Nanobody mutations against a Treponema Hpt domain

The target is an Hpt domain-containing protein from Treponema sp., possibly just one domain of it: MTISDAIQKLMPKPEETLERFSGNQEFLEMFVRKFPEDETIPAVREACQGDDWQKILAAVHTLKGTSGNFGFEALFNACSTVVTAIRAQDYDGARANIPNVLSELDTVCNILAQVE

The starting nanobody, numbered sequentially like the target: QVQLQESGGGLVQAGGSLRLSCAASGRTFSIFYMGWFRQAPGTEREFVAAILWISGSTYYADSVKGRFTISIDKAKNTVYLQMNSLKPEDTAVYYCAAPGPDPRGSSKIYWGQGTQVTVSS

Backbone model:
């Protein structure tokens, strides 16, 4: 698929994301193509396998920020739910919602892996 | 919430080198990327180079690949642009840029004041 097709699938409001990249479409597309290689991704996967809640919070909060800057709303919202739960010391709620973070992350990475 | 301060511009002969710096202050833990753009008189601002804060991945415009190197010092919240083999076509005001710290509420770019680079033939 084209990078434009992937952006349409992943970003409900691509025009708002584009503004964060100075209105430069080529610049935005460069960053989007590289997202699956971001060190944040293995950090989240590793942290979420354990039970160190400060490590999980740090990793998922970073992914929340990254997904928000790209406008990956589904991933951003999944991350936000886990971050909010950890900060409220609701570790059962956080653990219950980690699979959704990992699923949304996989969706983004799989779509971007199909871009030529 | 993020303030950007450029330095290091000046006059240099073709083939020479300059190193630009951009120090970030304010909310530094939320910086997503820092980048360099440039604008010559009568042209639109164009992308030069960028670096992702977390991963350190770098991006370059085709016109500067192999000549320019972007790097970061996270401890100083500073990004650098090493410019080698400078050409008269590189003459421009160079701007440091970063996106706003709140990905939900703002789509703004923060810009530095700019630093002039002049490459004489």
């Amino acid at each position: 698929m084209t990078i434009s097709d992937a952006i349409q699938k992943l970003m409900p409001k691509p025009e708002e994301t584009l503004e964060r990249f100075s209105g430069n479409q080529e610049f935005l597309e460069m960053f989007v193509r590289k997202f699956p290689e971001d060190e944040t991704i293995p950090a989240v996967r590793e942290a979420c396998q354990g039970d160190d809640w400060q490590k999980i919070l740090a990793a998922v909060h970073t992914l929340k920020g990254t997904s928000g800057n790209f406008g990956f709303e589904a991933l951003f919202n999944a991350c936000s739910t886990v971050v909010t739960a950890i900060r409220a010391q609701d570790y059962d709620g956080a653990r219950a919602n980690i699979p959704n973070v990992l699923s949304e992350l996989d969706t983004v990475c799989n779509i971007l892996a199909q871009v030529e | 919430q993020v303030q950007l301060q450029e330095s290091g511009g000046g006059l240099v002969q073709a083939g020479g080198s300059l190193r630009l710096s951009c120090a970030a202050s304010g909310r530094t833990f939320s910086i997503f990327y820092m980048g360099w753009f440039r604008q010559a008189p009568g042209t639109e601002r164009e992308f030069v180079a960028a670096i992702l804060w977390i991963s350190g991945s770098t991006y370059y415009a085709d016109s500067v690949k192999g000549r320019f190197t972007i790097s970061i010092d996270k401890a100083k919240n500073t990004v650098y642009l090493q410019m080698n083999s400078l050409k008269p076509e590189d003459t421009a005001v160079y701007y440091c840029a970063a996106p706003g710290p709140d990905p939900r509420g703002s789509s703004k770019i923060y810009w530095g004041q700019g630093t002039q680079v002049t490459v004489s033939s």

All structures and binding effects here come from predicting and scoring complexes, not from measurement.

Step 1. Problem: The binder's Tyr59, in CDR2, lies against target Met30, Phe31 and Lys34, while its Pro99, in CDR3, grazes target Arg20 and Asn69. What do Tyr59→Asn and Pro99→Met do? Solution: They are predicted to diminish binding. No reliable complex emerges, so contacts cannot explain the loss, and the starting design remains the baseline.

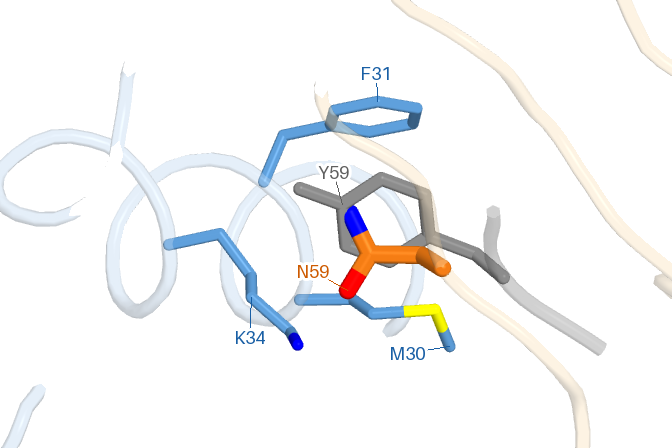
Tyr59→Asn beside target Met30, Phe31 and Lys34, with the old side chain gray, the new one orange and target residues blue. The close-ups each come from a single predicted structure, whose polar contacts are dashed; some don't hold up in repeat predictions, and the text doesn't count them.

Step 2. Problem: Tyr33, in CDR1, hydrogen-bonds to the target's Arg20 backbone and touches its Phe21, Phe27 and Phe31. Leu52, in CDR2, also meets Phe31. How do Tyr33→Phe, Leu52→Asp and Tyr59→His fare? Solution: The variant is far inferior by the score, with no dependable placement. Losing the hydroxyl or putting charge against an aromatic ring could each be responsible.

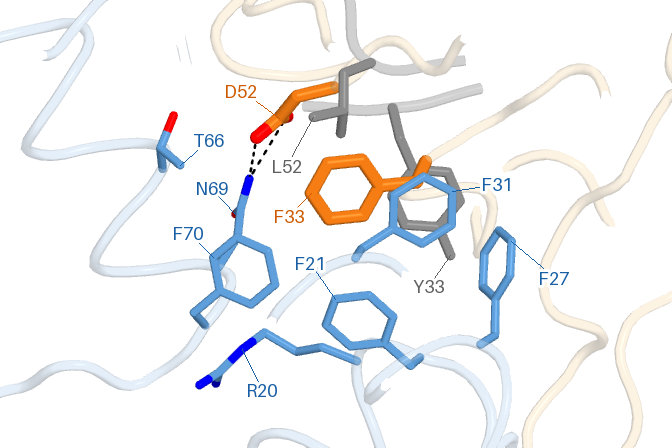
Tyr33→Phe and Leu52→Asp near target Arg20, Phe21, Phe27 and Phe31.

Step 3. Problem: Ile54, in CDR2, touches target Thr62, and Ser107, in CDR3, hydrogen-bonds to target Glu19. What follows from Ile54→Ala and Ser107→His? Solution: The pair is predicted to boost binding and becomes the baseline. Neither new residue touches the target consistently, and binder Ile109 leaves target Arg20, so the contacts do not account for the gain.

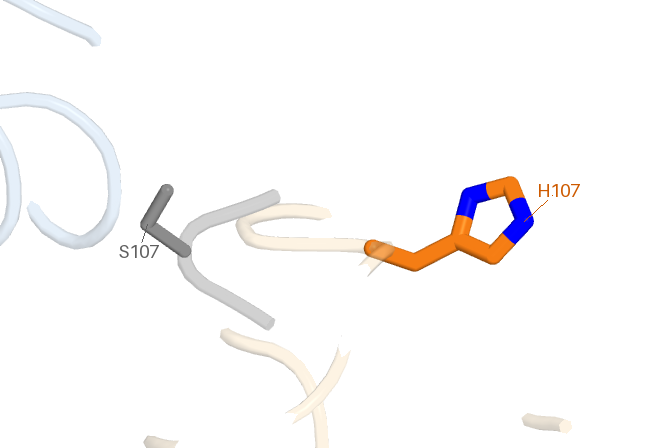
Ser107→His, with the old binder overlaid on the new pose and no target residue near enough to draw.

Step 4. Problem: In CDR2, Thr58 skims target Lys34 beside Tyr59. Ser106, in CDR3, now has no steady partner. What about Thr58→Asp, Tyr59→Asn and Ser106→Thr? Solution: This design is superior by the score, and all three mutations carry forward. Asp58 makes a salt bridge and a backbone hydrogen bond with Lys34. Asn59 hydrogen-bonds to the target's Met30 backbone while still touching Met30 and Phe31. Thr106 only brushes target Arg20, and binder Ser55 gains a hydrogen bond to target Asp38. The new polar network probably outweighs some lost packing, though no single mutation can be credited.

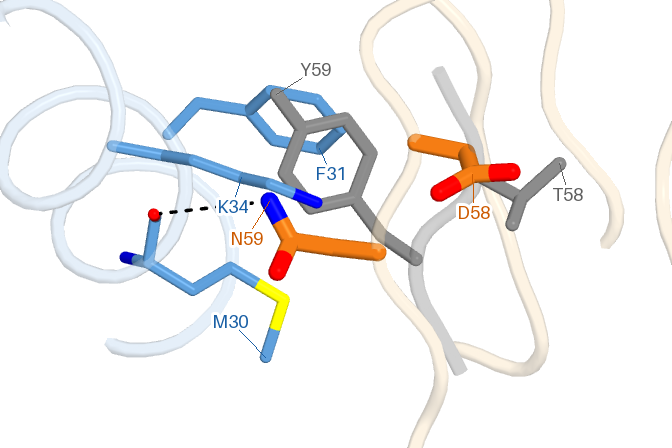
Tyr59→Asn and Thr58→Asp beside target Met30, Phe31 and Lys34.

Step 5. Problem: Ala50, in CDR2, sits against target Phe27 and Phe31, and Ile109, in CDR3, against target Arg20 and Ser22. What do Ala50→Phe and Ile109→Arg bring? Solution: Predicted binding diminishes sharply, and the placement becomes uncertain. A ring may not fit where a methyl sat, or the new arginine may repel Arg20.

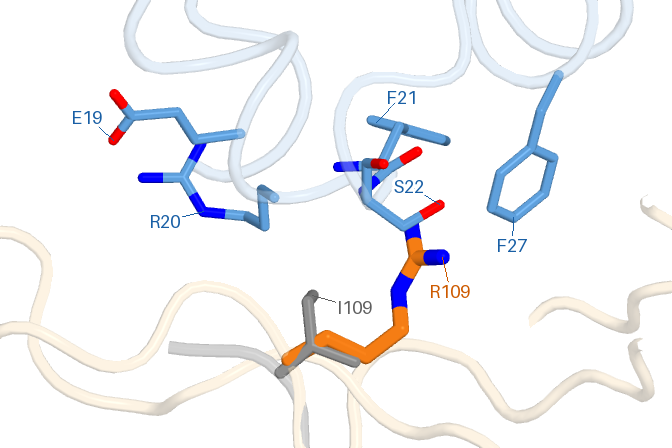
Ile109→Arg, overlaid on the earlier pose, near target Glu19, Arg20 and Ser22.

Step 6. Problem: Asn59 bonds to the target's Met30 backbone. How does Asn59→His compare? Solution: It is far inferior by the score. Histidine still touches target Met30 and Phe31, but the hydrogen bond goes, along with the links from binder Asp58 to target Lys34 (the salt bridge) and binder Ser55 to target Asp38. The larger ring likely unsettles the CDR2 network.

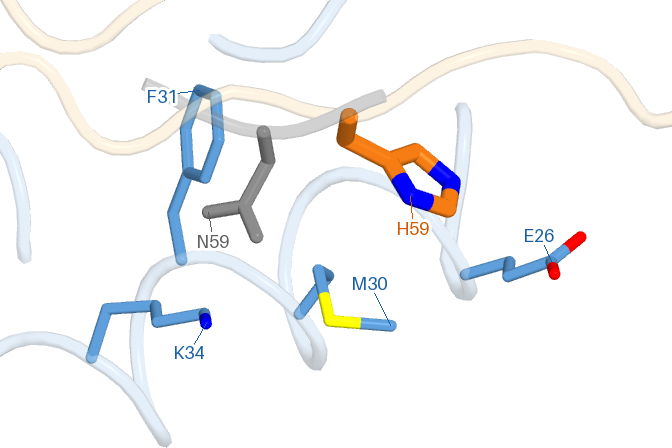
Asn59→His among target Glu26, Met30, Phe31 and Lys34.

Step 7. Problem: Phe32, in CDR1, nestles against target Phe21, Asn69 and Phe70. What is the effect of Phe32→Leu? Solution: It is predicted to diminish binding greatly, leaving no trustworthy complex. Leucine is also hydrophobic, so the site seems to need the broad, flat ring.

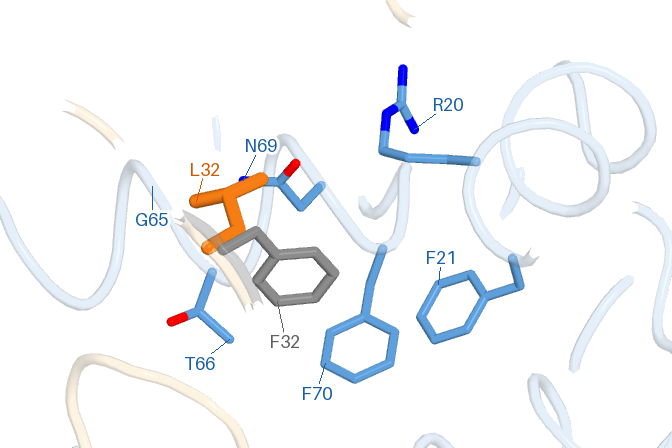
Phe32→Leu, overlaid on the earlier pose, near target Phe21, Asn69 and Phe70.

Step 8. Problem: Tyr33 bonds to the target's Arg20 backbone and touches its Phe27, while Arg104, in CDR3, rests on target Phe76. How do Tyr33→Gly and Arg104→His fare? Solution: By the score they are far inferior, and the binder finds no convincing position. Glycine removes both ring and hydroxyl, a plausible cause, though the histidine may contribute.

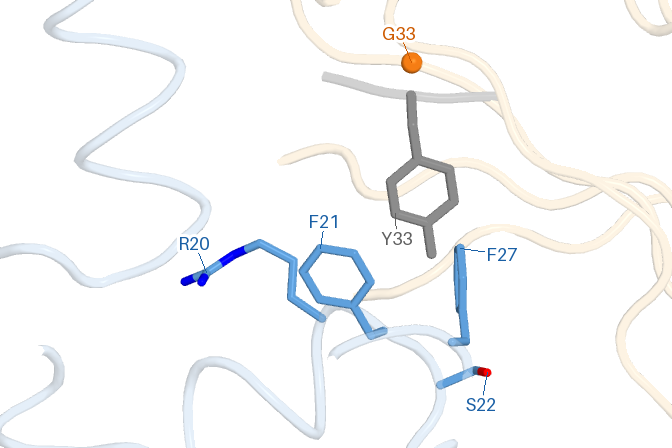
Tyr33→Gly, overlaid on the earlier pose, near target Arg20, Phe21 and Phe27.

Step 9. Problem: Pro103, in CDR3, touches target Asn69 and bonds through its backbone to target Arg20. Phe32 and Arg104 sit as before. What do Phe32→Arg, Pro103→Leu and Arg104→Ser do? Solution: Binding is predicted to diminish steeply, with no reliable arrangement. Charge between the target's phenylalanines is probably costly, and replacing proline may loosen the loop.

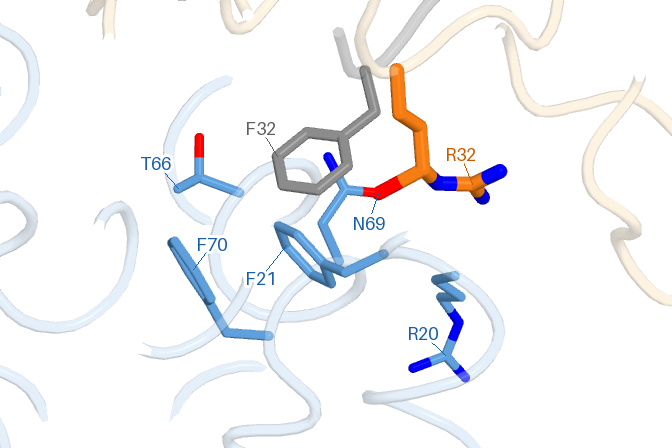
Phe32→Arg near target Phe21, Asn69 and Phe70.

Step 10. Problem: Pro99 only grazes target Arg20. What does Pro99→Met do alone? Solution: It is predicted to boost binding and joins the baseline. Met99 lies against Arg20, probably along its aliphatic stem. Binder His107 now touches Arg20 and hydrogen-bonds to target Asn69, and binder Phe32 regains target Thr66. CDR3 appears to resettle, since Pro103 and Arg104 give up their contacts. The same mutation was in the inferior variant of step 1, so context seems to matter.

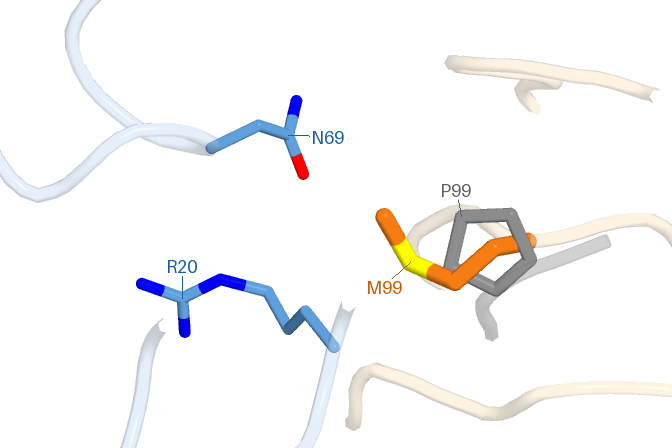
Pro99→Met beside target Arg20 and Asn69.

Step 11. Problem: Tyr33 holds the target's Arg20 backbone and touches its Phe21 and Phe27. What happens with Tyr33→Arg? Solution: The result is far inferior by the score, and the complex is poorly defined. Arginine can donate hydrogen bonds, but it likely suits neither the aromatic surface nor the positive Arg20.

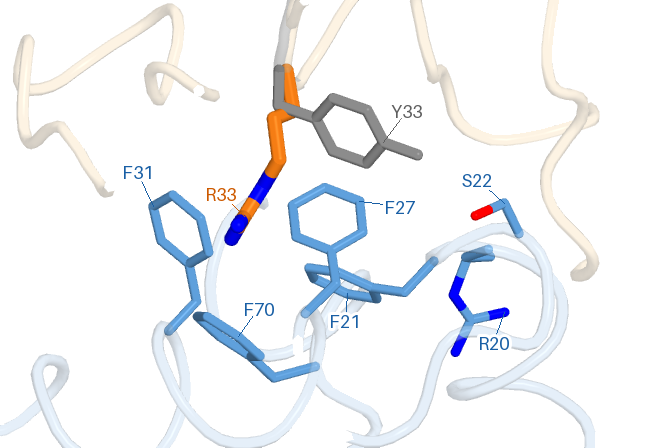
Tyr33→Arg, overlaid on the earlier pose, near target Arg20, Phe21 and Phe27.

Step 12. Problem: Phe32 contacts target Phe21, Thr66, Asn69 and Phe70. In CDR2, Ile51 brushes target Phe31 and Asp58 pairs with target Lys34. What follows from Phe32→Met, Ile51→Thr and Asp58→Asn? Solution: They are predicted to diminish binding severely, and no credible placement remains. Losing the ring fits step 7, but losing the negative charge may matter too.

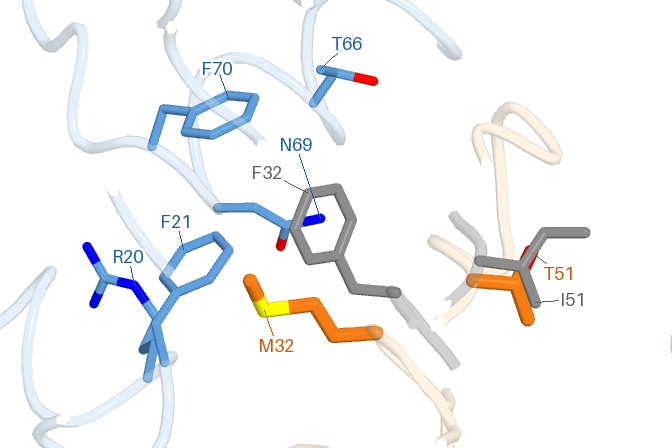
Phe32→Met and Ile51→Thr, with target Phe21, Thr66, Asn69 and Phe70.

Step 13. Problem: Asn59 bonds to the target's Met30 backbone, and Met99 lies on its Arg20. What if Asn59→Tyr and Met99→Pro restore the original residues? Solution: The variant is far inferior by the score. Tyr59 touches target Lys34 again, while binder Asp58 loses its bonds to that lysine, suggesting that the ring gets in the way. Binder Pro103 regains its bond to Arg20, but His107 loses its bond to target Asn69.

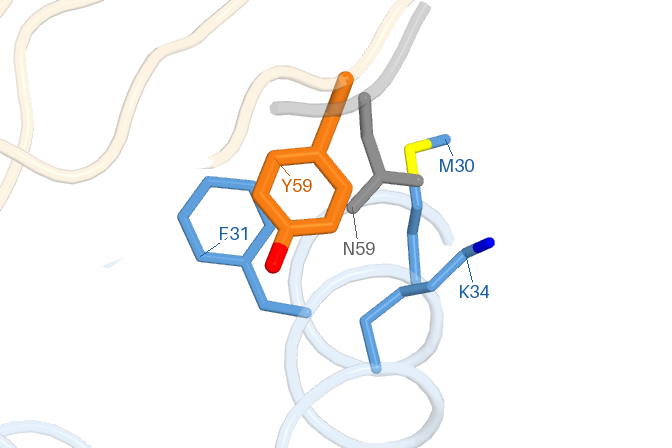
Asn59→Tyr beside target Met30, Phe31 and Lys34.

Step 14. Problem: Ser57, in CDR2, lightly touches target Phe31, Lys34 and Asp38. Tyr33 and Asp58 hold target Arg20 and Lys34, respectively. How do Tyr33→Arg, Ser57→Arg and Asp58→His fare? Solution: Predicted binding diminishes greatly, without a dependable complex. Tyr33→Arg did this alone in step 11, so little can be learned about the other mutations.

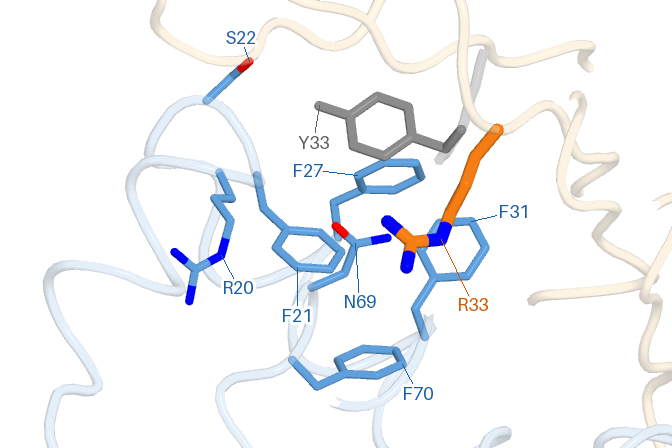
Tyr33→Arg near target Arg20, Phe21, Phe27 and Phe31.

Step 15. Problem: Asp58, Asn59 and Met99 engage target Lys34, Met30 and Arg20, respectively. What do Asp58→Thr, Asn59→Tyr and Met99→Leu give? Solution: A design far inferior by the score. Thr58 only skims Lys34, and Tyr59 packs without the backbone bond. Leu99 touches target Arg20 and Asn69, but binder His107 loses both, and binder Ser55 releases target Asp38. Either loop could be responsible.

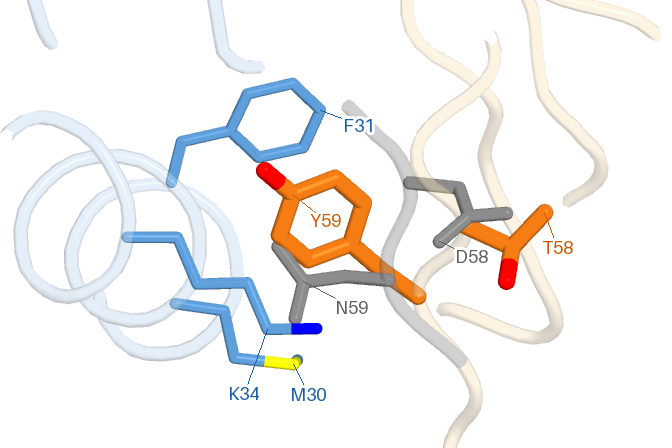
Asn59→Tyr and Asp58→Thr beside target Met30, Phe31 and Lys34.

Step 16. Problem: With Met99 kept, what do Asp58→Thr and Asn59→Tyr do at target Lys34 and Met30? Solution: They are predicted to diminish binding greatly. Tyr59 covers target Met30, Phe31 and Lys34, but the salt bridge, the backbone bonds and binder Ser55's bond to target Asp38 disappear. Packing apparently cannot replace this network, and the loss in step 15 need not be due to leucine.

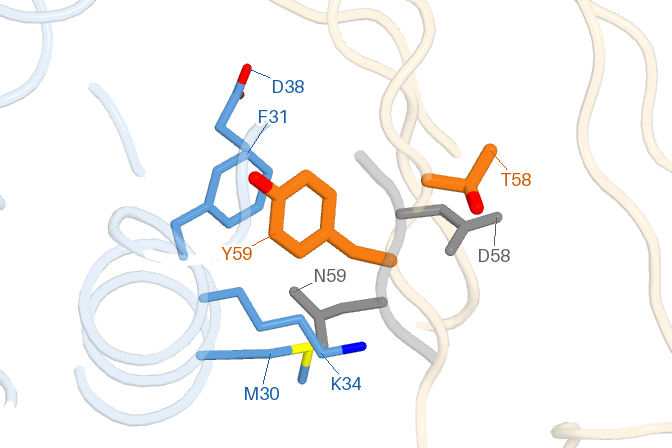
Asn59→Tyr and Asp58→Thr with target Met30, Phe31, Lys34 and Asp38.

The best design is the one from step 10, far superior to the start by the score and with a confidently predicted interface. It carries Ile54→Ala, Thr58→Asp, Tyr59→Asn, Pro99→Met, Ser106→Thr and Ser107→His: QVQLQESGGGLVQAGGSLRLSCAASGRTFSIFYMGWFRQAPGTEREFVAAILWASGSDNYADSVKGRFTISIDKAKNTVYLQMNSLKPEDTAVYYCAAMGPDPRGTHKIYWGQGTQVTVSS

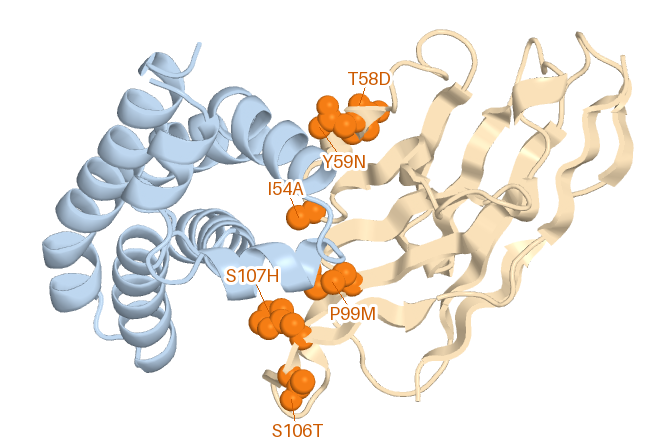
The final complex, with the target pale blue, the binder pale orange and the side chains that differ from the start as orange spheres.

The predictions favor a hydrophobic core with polar bonds around it. The target's Phe21, Phe27, Phe31 and Phe70 are best met by the binder's Phe32 and Tyr33, the latter also bonding to the target's Arg20 backbone. Binder Ala50, Leu52 and framework Phe37 and Phe47 complete that surface, though none was tested alone. In CDR2, the predictions favor a negative Asp58 for target Lys34 together with a compact, polar Asn59 for the target's Met30 backbone, while Ser55 reaches target Asp38. In CDR3, they favor a long, nonpolar Met99 on target Arg20, accompanied by Ile109 and by His107, which bonds to target Asn69.

They argue against replacing the aromatic residues at binder positions 32 and 33, and against a ring at 59 beside Asp58. With less certainty, because these mutations came in groups, they also disfavor bulk at 50, charge at 52 or 109, and losing the negative charge at 58.